Q: How does a small helical protein cover a surface where aromatic rings sit among amides and charged groups? It has to bury the rings while leaving their polar neighbours water or a partner. That is the problem posed by the type IV pilus biogenesis protein PilF from an unclassified Psychrobacter.

The target, possibly one domain of the protein, is: MNTSKKAIALDKDFVQAHNNYGVYLSQTKRYREAAEQFEIAGATLGYEGRIGALENLGRTYLQLGDNSAASKAFLRALDGNRNSIIAHIELVDLLLDQQRVPQAQRLYDETLILVQGQGISPRLLLQGIKLAAAQNNITTRQQLAQQLLSAYPLSDEAKQLKTWLNNPEAPWK

The starting minibinder, of 83 residues, is: MPYLSPEQMRIARELHRYIVRTLEKQGVELSPERKEMLMAELFAIMQQAIDKLDEGEDSEEVLKEIKKQVDKVIRLFKKASKQ

A model of the two together, with the target as the first chain:
């Protein structure tokens, strides 16, 4: 696909139509086609929704199982909006999956600053637990685990934690 | 998928009729891909109408506003089809 040719040929008002089509394709689970549309919108400098399209592109690549392409899309989103909470959270998980713990920790700390004044979500609590476990920080791991189980006992993240606690031989995801 | 109220269904049917009539009047010829893109745009506009009704906006004001958006989108696609 020729991204520069598409960007040059498009009316900027029509670029919004590409993003909306990507959303439609995603909703009908046509993820490869959705990625093509979000790439057009995300590559168009000056398109107001460009960062949102890059976030959508990243999530679409996650649906396709292409973590490398997902990482690149989220990094492009961060380059355009340093405060993208979506890109931060997804990249922390992707970095953890790559065992890039120091980099994941730094990005996680930035995420905590961005959500300061809000309740910490169960997803962020689980990320903190994984980071503490990876760094052998038992005190922090236990503190965050108690917080997750007490504040969000019915969350998918709490269920995942309980599964790990009941089977200590299982690797962390 | 959210359940549509009778009023939401009425508005959706009126918008559907308006869209069909406008497309026939304008004589827009589109590639299969661009037809699907247009349908995706119109789907988004109809969802916006449903959301506005859920927020308590007046049905006739929503219909009037949304018809203007439909006209704008169809003109955009007609303009693009001439290129």
């Amino acid at each position: 696909m020729n991204t520069s040719k598409k960007a040059i040929a498009l009316d900027k008002d029509f670029v919004q139509a590409h993003n909306n089509y990507g959303v439609y394709l995603s909703q009908t689970k046509r993820y490869r086609e959705a990625a093509e549309q979000f790439e057009i919108a995300g590559a168009t400098l000056g398109y107001e929704g460009r960062i949102g399209a890059l976030e959508n592109l990243g999530r679409t690549y996650l649906q396709l199982g292409d973590n490398s392409a997902a990482s690149k899309a989220f990094l492009r989103a961060l380059d355009g909006n340093r405060n993208s909470i979506i890109a931060h959270i997804e990249l922390v998980d992707l970095l953890l999956d790559q065992q890039r713990v120091p980099q994941a920790q730094r990005l996680y700390d930035e995420t905590l600053i961005l959500v300061q004044g809000q309740g910490i979500s169960p997803r962020l609590l689980l990320q903190g637990i994984k980071l503490a476990a990876a760094q052998n920080n038992i005190t922090t791991r236990q503190q965050l685990a108690q917080q997750l189980l007490s504040a969000y006992p019915l969350s998918d993240e709490a269920k995942q934690l309980k599964t790990w606690l009941n089977n200590p031989e299982a690797p962390w995801k | 998928m959210p359940y549509l109220s009778p009023e939401q269904m009425r508005i959706a049917r009126e918008l559907h009729r308006y869209i069909v009539r406008t497309l026939e009047k304008q004589g827009v010829e589109l590639s299969p891909e661009r037809k699907e893109m247009l349908m995706a745009e119109l789907f988004a506009i109809m969802q916006q109408a449903i959301d506005k009704l859920d927020e308590g906006e007046d049905s006739e004001e929503v219909l009037k506003e949304i018809k203007k958006q439909v006209d704008k989108v169809i003109r955009l696609f007609k303009k693009a089809s001439k290129q």

A: The structures and binding changes here are all computed, not measured. The binder's second helix lies against the target's Phe14, Ala17, His18, Asn20, Tyr21 and Tyr24, all in helices, and reaches Arg30 in a loop. Its third helix meets target Asp13, Phe14 and Ala17. Each mutant is built on the running best and compared with it, beginning with this design.

Q: Tell me whether the A40G mutant gains or loses affinity for the target.

A: It is predicted to lose a great deal. Binder Ala40, in helix 2, rests against target Tyr21 and Tyr24, and with glycine no reliable bound arrangement emerges. Glycine removes the methyl group and makes a helix more flexible, and either could explain the loss.

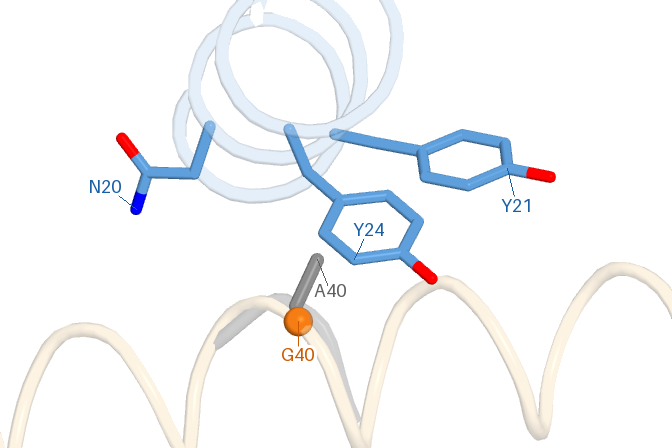
A40G laid onto the earlier pose, with the old side chain gray, the new residue orange, and target Asn20, Tyr21 and Tyr24 blue. In every panel, a dashed line is a polar contact in that particular model; the description keeps to bonds found in a majority of the models.

Q: Could E41I cost the binder some of its grip?

A: Yes, the predicted grip loosens. Binder Glu41, in helix 2, lies against target Ala17 and Asn20 and hydrogen-bonds to the latter. The mutant's placement is uncertain, but an isoleucine side chain cannot make that bond, which is a plausible cause.

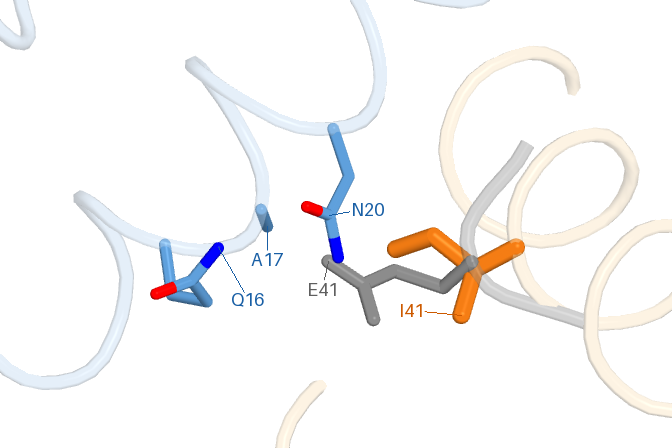
E41I beside target Gln16, Ala17 and Asn20.

Q: What happens to affinity when E33F is introduced into the binder?

A: Computed affinity falls sharply. Binder Glu33, in helix 2, only grazes target Tyr21 and Gln37, and the mutant cannot be placed with confidence. Such light contacts do not explain so large a loss, though the bulky ring may be hard to accommodate.

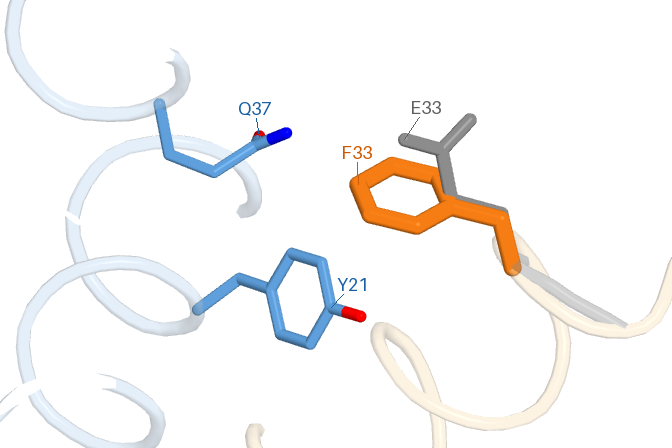
E33F laid onto the earlier pose, with target Tyr21 and Gln37.

Q: What is your verdict on M37K+E41F+A80Q: a help, a hindrance, or neither?

A: A major hindrance to predicted binding. Binder Met37, in helix 2, nestles among target Phe14, Ala17, His18 and Tyr21, while Ala80, in helix 3, touches that same Phe14. Lysine would bring charge into largely nonpolar surroundings, and phenylalanine gives up the hydrogen bond to target Asn20. No dependable complex emerges, and no single replacement can be blamed.

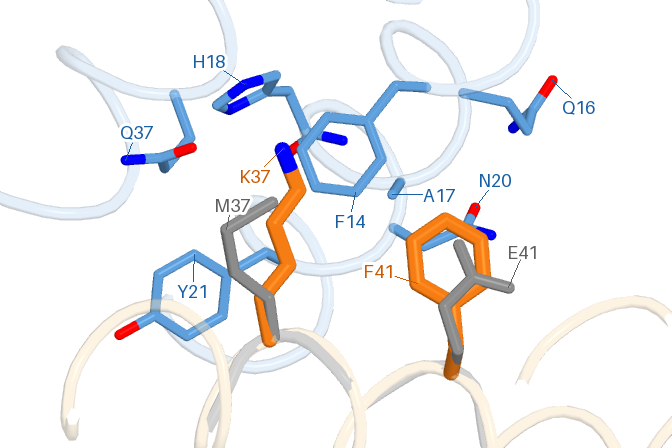
E41F and M37K laid onto the earlier pose, with target residues including Phe14, Ala17, His18, Asn20 and Tyr21.

Q: For binding, is R34I+M37V+A40V an upgrade or a downgrade?

A: A steep downgrade in the prediction, with no settled binding position. Binder Arg34, also in helix 2, originally leans on target Phe14, as Met37 does. The replacements are all hydrophobic, so shape may be the trouble: valine lacks methionine's reach, and is wider than the alanine facing target Tyr21 and Tyr24. These beta-branched residues also tend to suit helices less well.

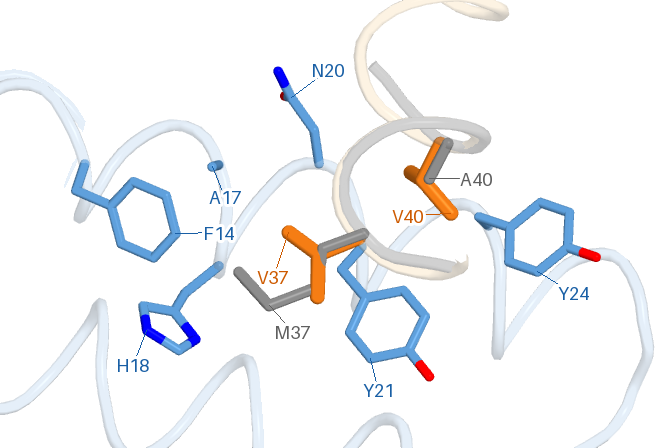
M37V and A40V laid onto the earlier pose, with target residues including Phe14, Ala17, Tyr21 and Tyr24.

Q: Does the E36V mutant gain or lose affinity?

A: It loses heavily, as modelled. From helix 2, binder Glu36 forms a salt bridge with target Arg30, hydrogen-bonds to Tyr21 and lies against Tyr21 and Tyr24. Valine can supply neither polar interaction, which probably explains why the mutant finds no convincing fit.

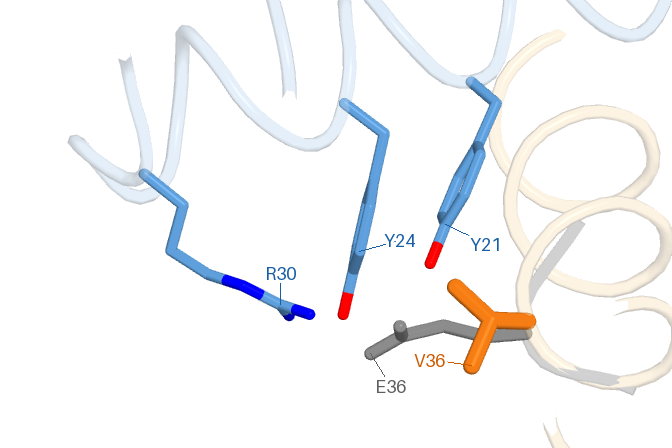
E36V laid onto the earlier pose, with target Tyr21, Tyr24 and Arg30.

Q: Could M37E+F77L+K79R cost the binder some grip?

A: Yes, the modelled grip loosens greatly, and the bound geometry becomes uncertain. In helix 3, binder Phe77 touches target Phe14 and Ala17, while binder Lys79 has no lasting partner. Burying a carboxylate where Met37 sits is likely to be costly, though losing the Phe77 ring may contribute too.

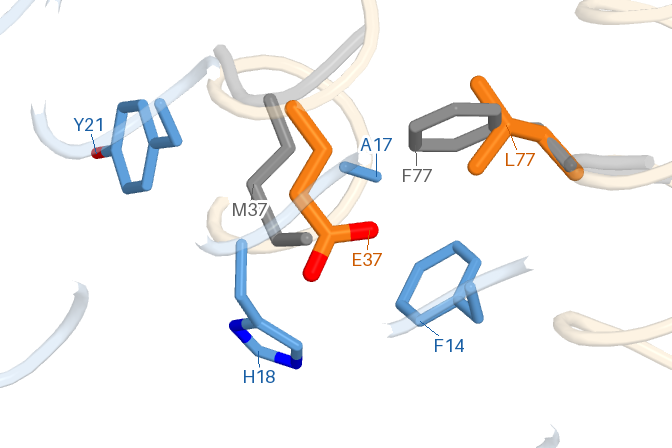
M37E and F77L laid onto the earlier pose, with target Phe14, Ala17, His18 and Tyr21.

Q: What happens to affinity with E36K+F77A+A80S?

A: Predicted affinity drops a long way, leaving no trustworthy pose. Lysine puts a positive charge where the binder had paired with target Arg30, and the other replacements reduce the nonpolar surface offered to target Phe14. Either effect could hurt, and this mutant cannot separate them.

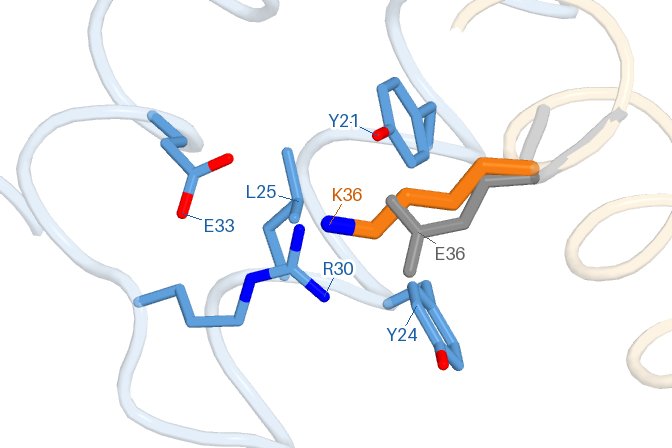
E36K laid onto the earlier pose, with the target's Tyr21, Tyr24, Leu25, Arg30 and Glu33.

Q: Is E33N+E36R+K79R a help, a hindrance, or neither?

A: A severe hindrance to computed binding. The binder gives up both the glutamate that brushes target Tyr21 and Gln37 and the one paired with Arg30. With no clear complex, repulsion between binder Arg36 and target Arg30 is only an inference, and E36V suggests that losing the acid could be enough. The starting design remains the running best.

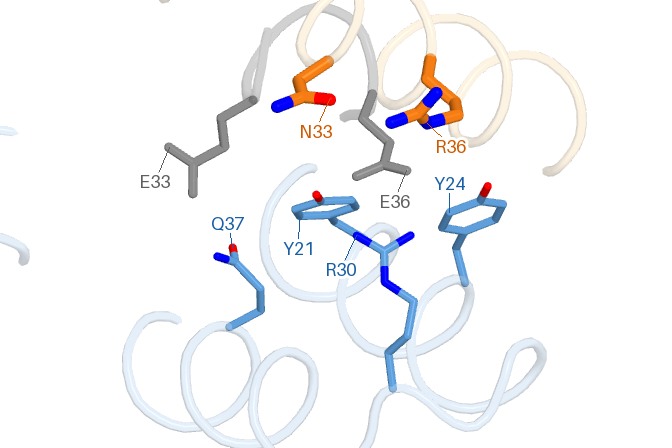
E36R and E33N laid onto the earlier pose, with target Tyr21, Tyr24, Arg30 and Gln37.

Q: Is the E41A mutant an upgrade or a downgrade?

A: A large predicted downgrade, and its docking is unresolved. Alanine lacks both glutamate's hydrogen bond to target Asn20 and most of the side chain that lies along Ala17 and Asn20. Isoleucine's smaller loss at this position suggests that bulk makes up part of the difference.

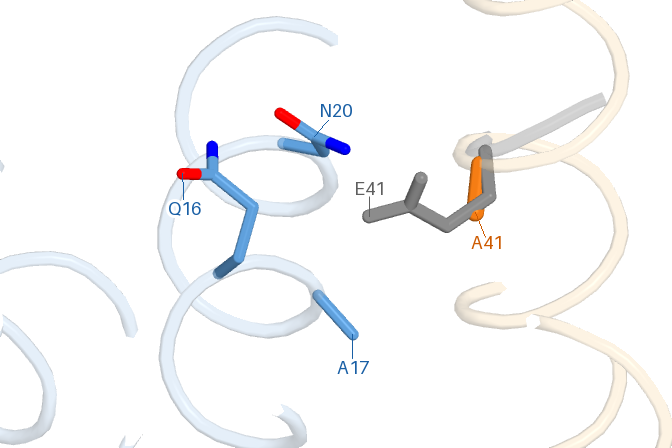
E41A beside target Gln16, Ala17 and Asn20.

Q: Tell me whether Y18E gains or loses affinity.

A: It gains a great deal of predicted affinity and becomes the running best, so Y18E is carried forward. Binder position 18, in helix 1, makes no persistent target contact as either tyrosine or glutamate. Elsewhere, binder Phe43 in helix 2 now settles against target Tyr24. The replacement may alter how the binder's helices sit together, but direct contacts do not explain the gain.

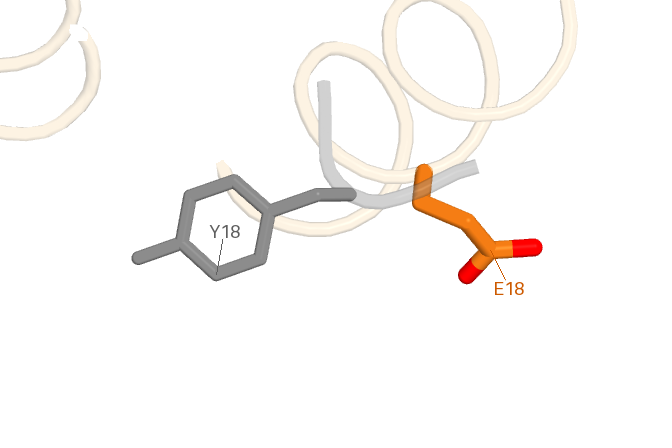
Y18E with the old binder laid onto the new pose and no target residue near enough to draw.

Q: Could R34Y+K79R+A80I cost the binder some of its grip?

A: No, the predicted grip tightens. Binder Tyr34 and Ile80 keep their predecessors' contact with target Phe14, although binder Phe77 loses its own. Binder Lys79, which by now rests on target Leu10, becomes an arginine that forms a salt bridge with Asp11 in a target loop. That charge pair and a more hydrophobic cover for Phe14 may both help, but neither is isolated. All three replacements join Y18E in the running best.

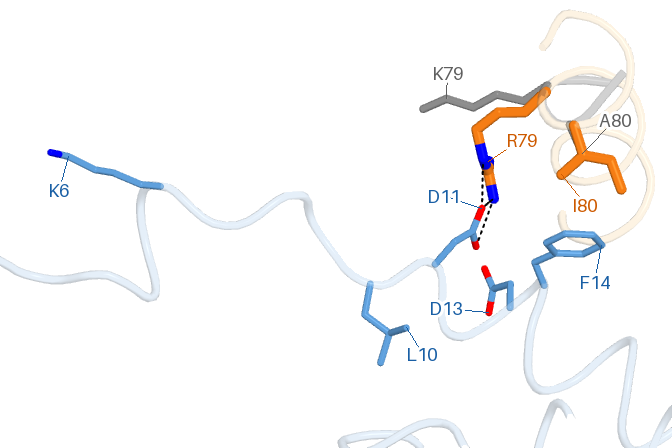
K79R and A80I beside target Lys6, Leu10, Asp11, Asp13 and Phe14.

Q: What happens to affinity when E41Q is introduced?

A: Computed affinity holds about steady, so the running best keeps Glu41. Glutamine preserves the packing against target Ala17 and Asn20 and the hydrogen bond to Asn20. It adds a hydrogen bond to the Ala17 backbone, while binder Tyr34 loses touch with target Phe14. Taken with isoleucine and alanine, this suggests that length and hydrogen bonding matter more here than charge.

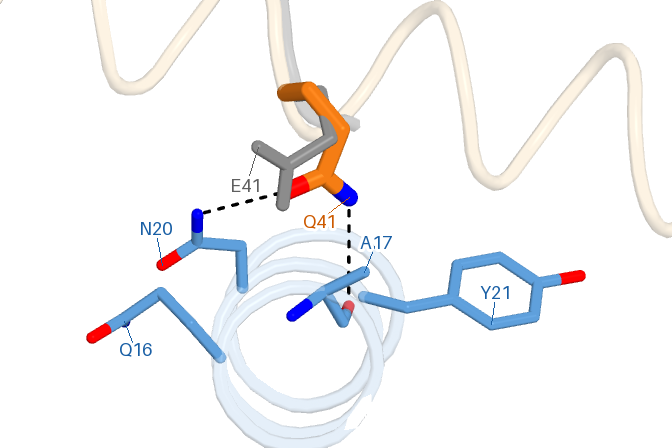
E41Q beside target Gln16, Ala17, Asn20 and Tyr21.

Q: What is your verdict on E36Q+M37R+A40R for binding?

A: A major hindrance, by prediction, with no credible bound arrangement. Glutamine cannot keep the salt bridge to target Arg30. Long, charged arginines also replace the methionine amid target Phe14, Ala17, His18 and Tyr21 and the alanine against Tyr21 and Tyr24. Crowding and buried charge are plausible further costs, in unknown proportions.

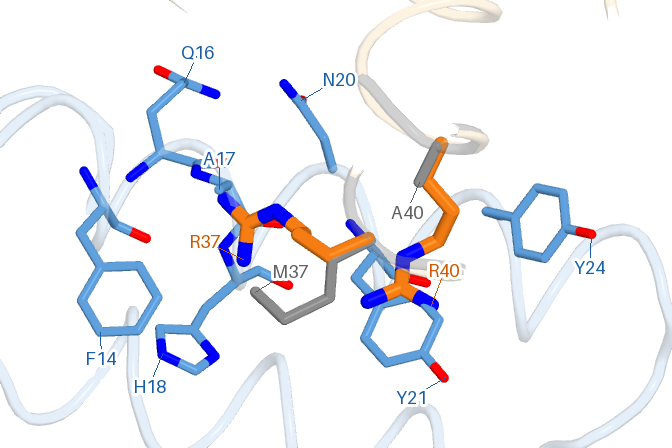
M37R and A40R laid onto the earlier pose, with target residues including Phe14, Ala17, His18, Tyr21 and Tyr24.

Q: Is P2N+A44Q+L76F an upgrade or a downgrade?

A: A large downgrade in modelled binding. In a binder loop, Pro2 only skims target Gln27, whereas Asn2 makes a backbone hydrogen bond to it. In helix 2, Gln44 touches target Asn20 as alanine does. In helix 3, Phe76 keeps leucine's contacts with target Asp13 and Phe14 and also reaches Ala17. These contacts do not account for the loss, though the larger side chains may strain the fit.

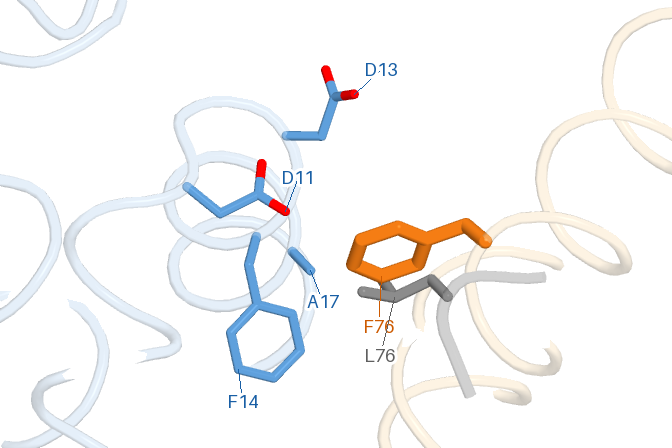
L76F beside target Asp11, Asp13, Phe14 and Ala17.

Q: Does the M37W mutant gain or lose affinity?

A: It is expected to lose a lot. Tryptophan meets target Phe14, Ala17, His18 and Tyr21, just as methionine does, and adds a hydrogen bond to the Ala17 backbone. Binder Tyr34 comes away from target Phe14, but that also happens with E41Q at no evident cost. More likely, the rigid indole fits this spot less comfortably than flexible methionine.

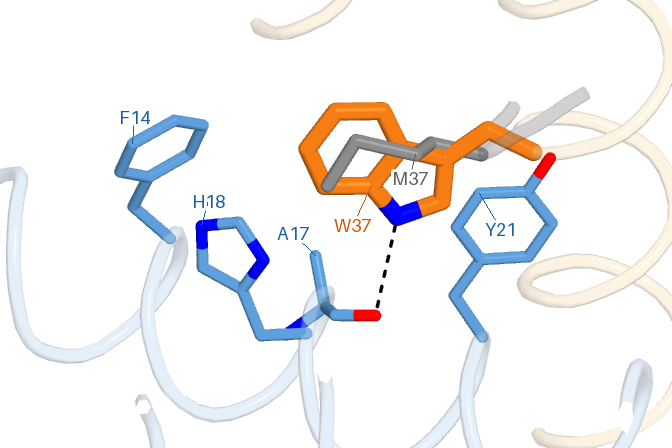
M37W beside target Phe14, Ala17, His18 and Tyr21.

Q: Could K72L cost the binder some grip?

A: Yes, the computed grip loosens. In the running best, binder Lys72 in helix 3 forms a salt bridge with target Asp13. Leucine is uncharged and keeps no regular contact with the target, so the missing charge pair is the likely cause.

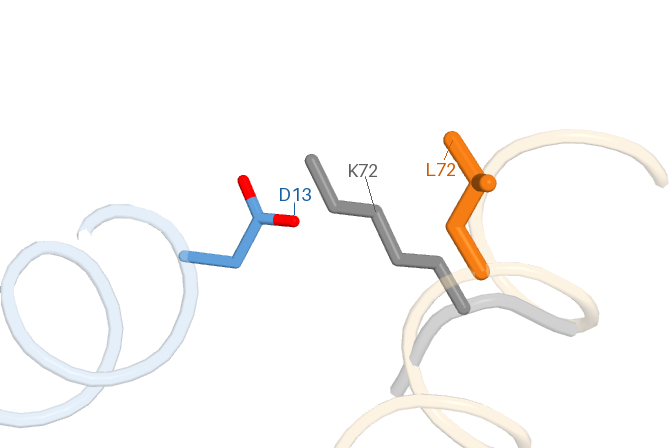
K72L beside target Asp13.

Q: What happens to affinity with K72Y?

A: Predicted affinity falls. Tyrosine only brushes target Asp13 where lysine forms a salt bridge, and binder Phe77 regains contact with target Phe14 without making up the loss. As with leucine, the result points to a need for positive charge here.

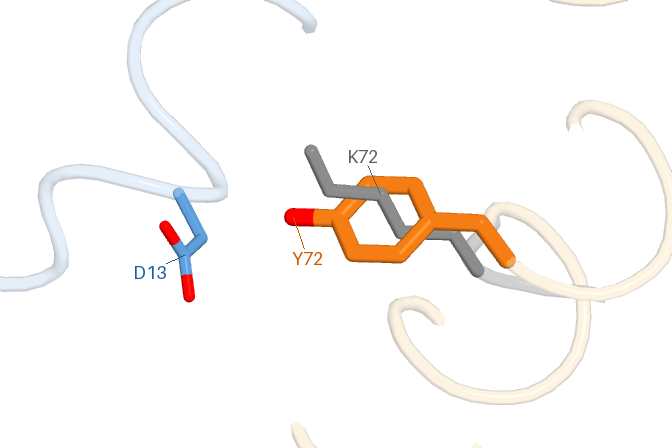
K72Y beside target Asp13.

Q: Which design is best overall?

A: The one carrying Y18E+R34Y+K79R+A80I. It is predicted to bind far better than the starting design, and its interface is modelled with confidence.

Its sequence is: MPYLSPEQMRIARELHREIVRTLEKQGVELSPEYKEMLMAELFAIMQQAIDKLDEGEDSEEVLKEIKKQVDKVIRLFKRISKQ

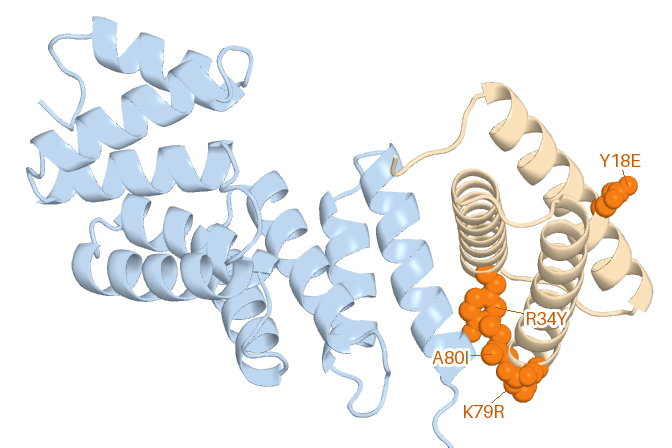
The whole final complex, with the target pale blue, the binder pale orange, and the side chains changed by Y18E+R34Y+K79R+A80I as orange spheres.

Q: What does this target want from a binder?

A: The predictions favor a closely fitted nonpolar centre on helix 2. That means a flexible methionine at binder position 37, among target Phe14, Ala17, His18 and Tyr21, and a small alanine at 40, against Tyr21 and Tyr24. Binder Met39 and Phe43 also cover target Tyr24, while binder Tyr34, Leu76 and Ile80 surround target Phe14.

Around that centre, they favor matched polar partners: glutamate at binder position 36 for target Arg30 and Tyr21, glutamate or glutamine at 41 for target Asn20, and lysine at 72 for target Asp13. Binder Arg79 pairs with target Asp11, though its benefit, like that of Tyr34 and Ile80, appears only in combination. Away from the interface, glutamate is strongly favored over tyrosine at binder position 18.

The predictions argue against glycine at 40, tryptophan at 37, phenylalanine at 33, and stripping the polar partners from 36, 41 or 72. Charge at 37 and extra bulk at 40, 44 or 76 also look unfavorable, but that evidence comes only from combined replacements.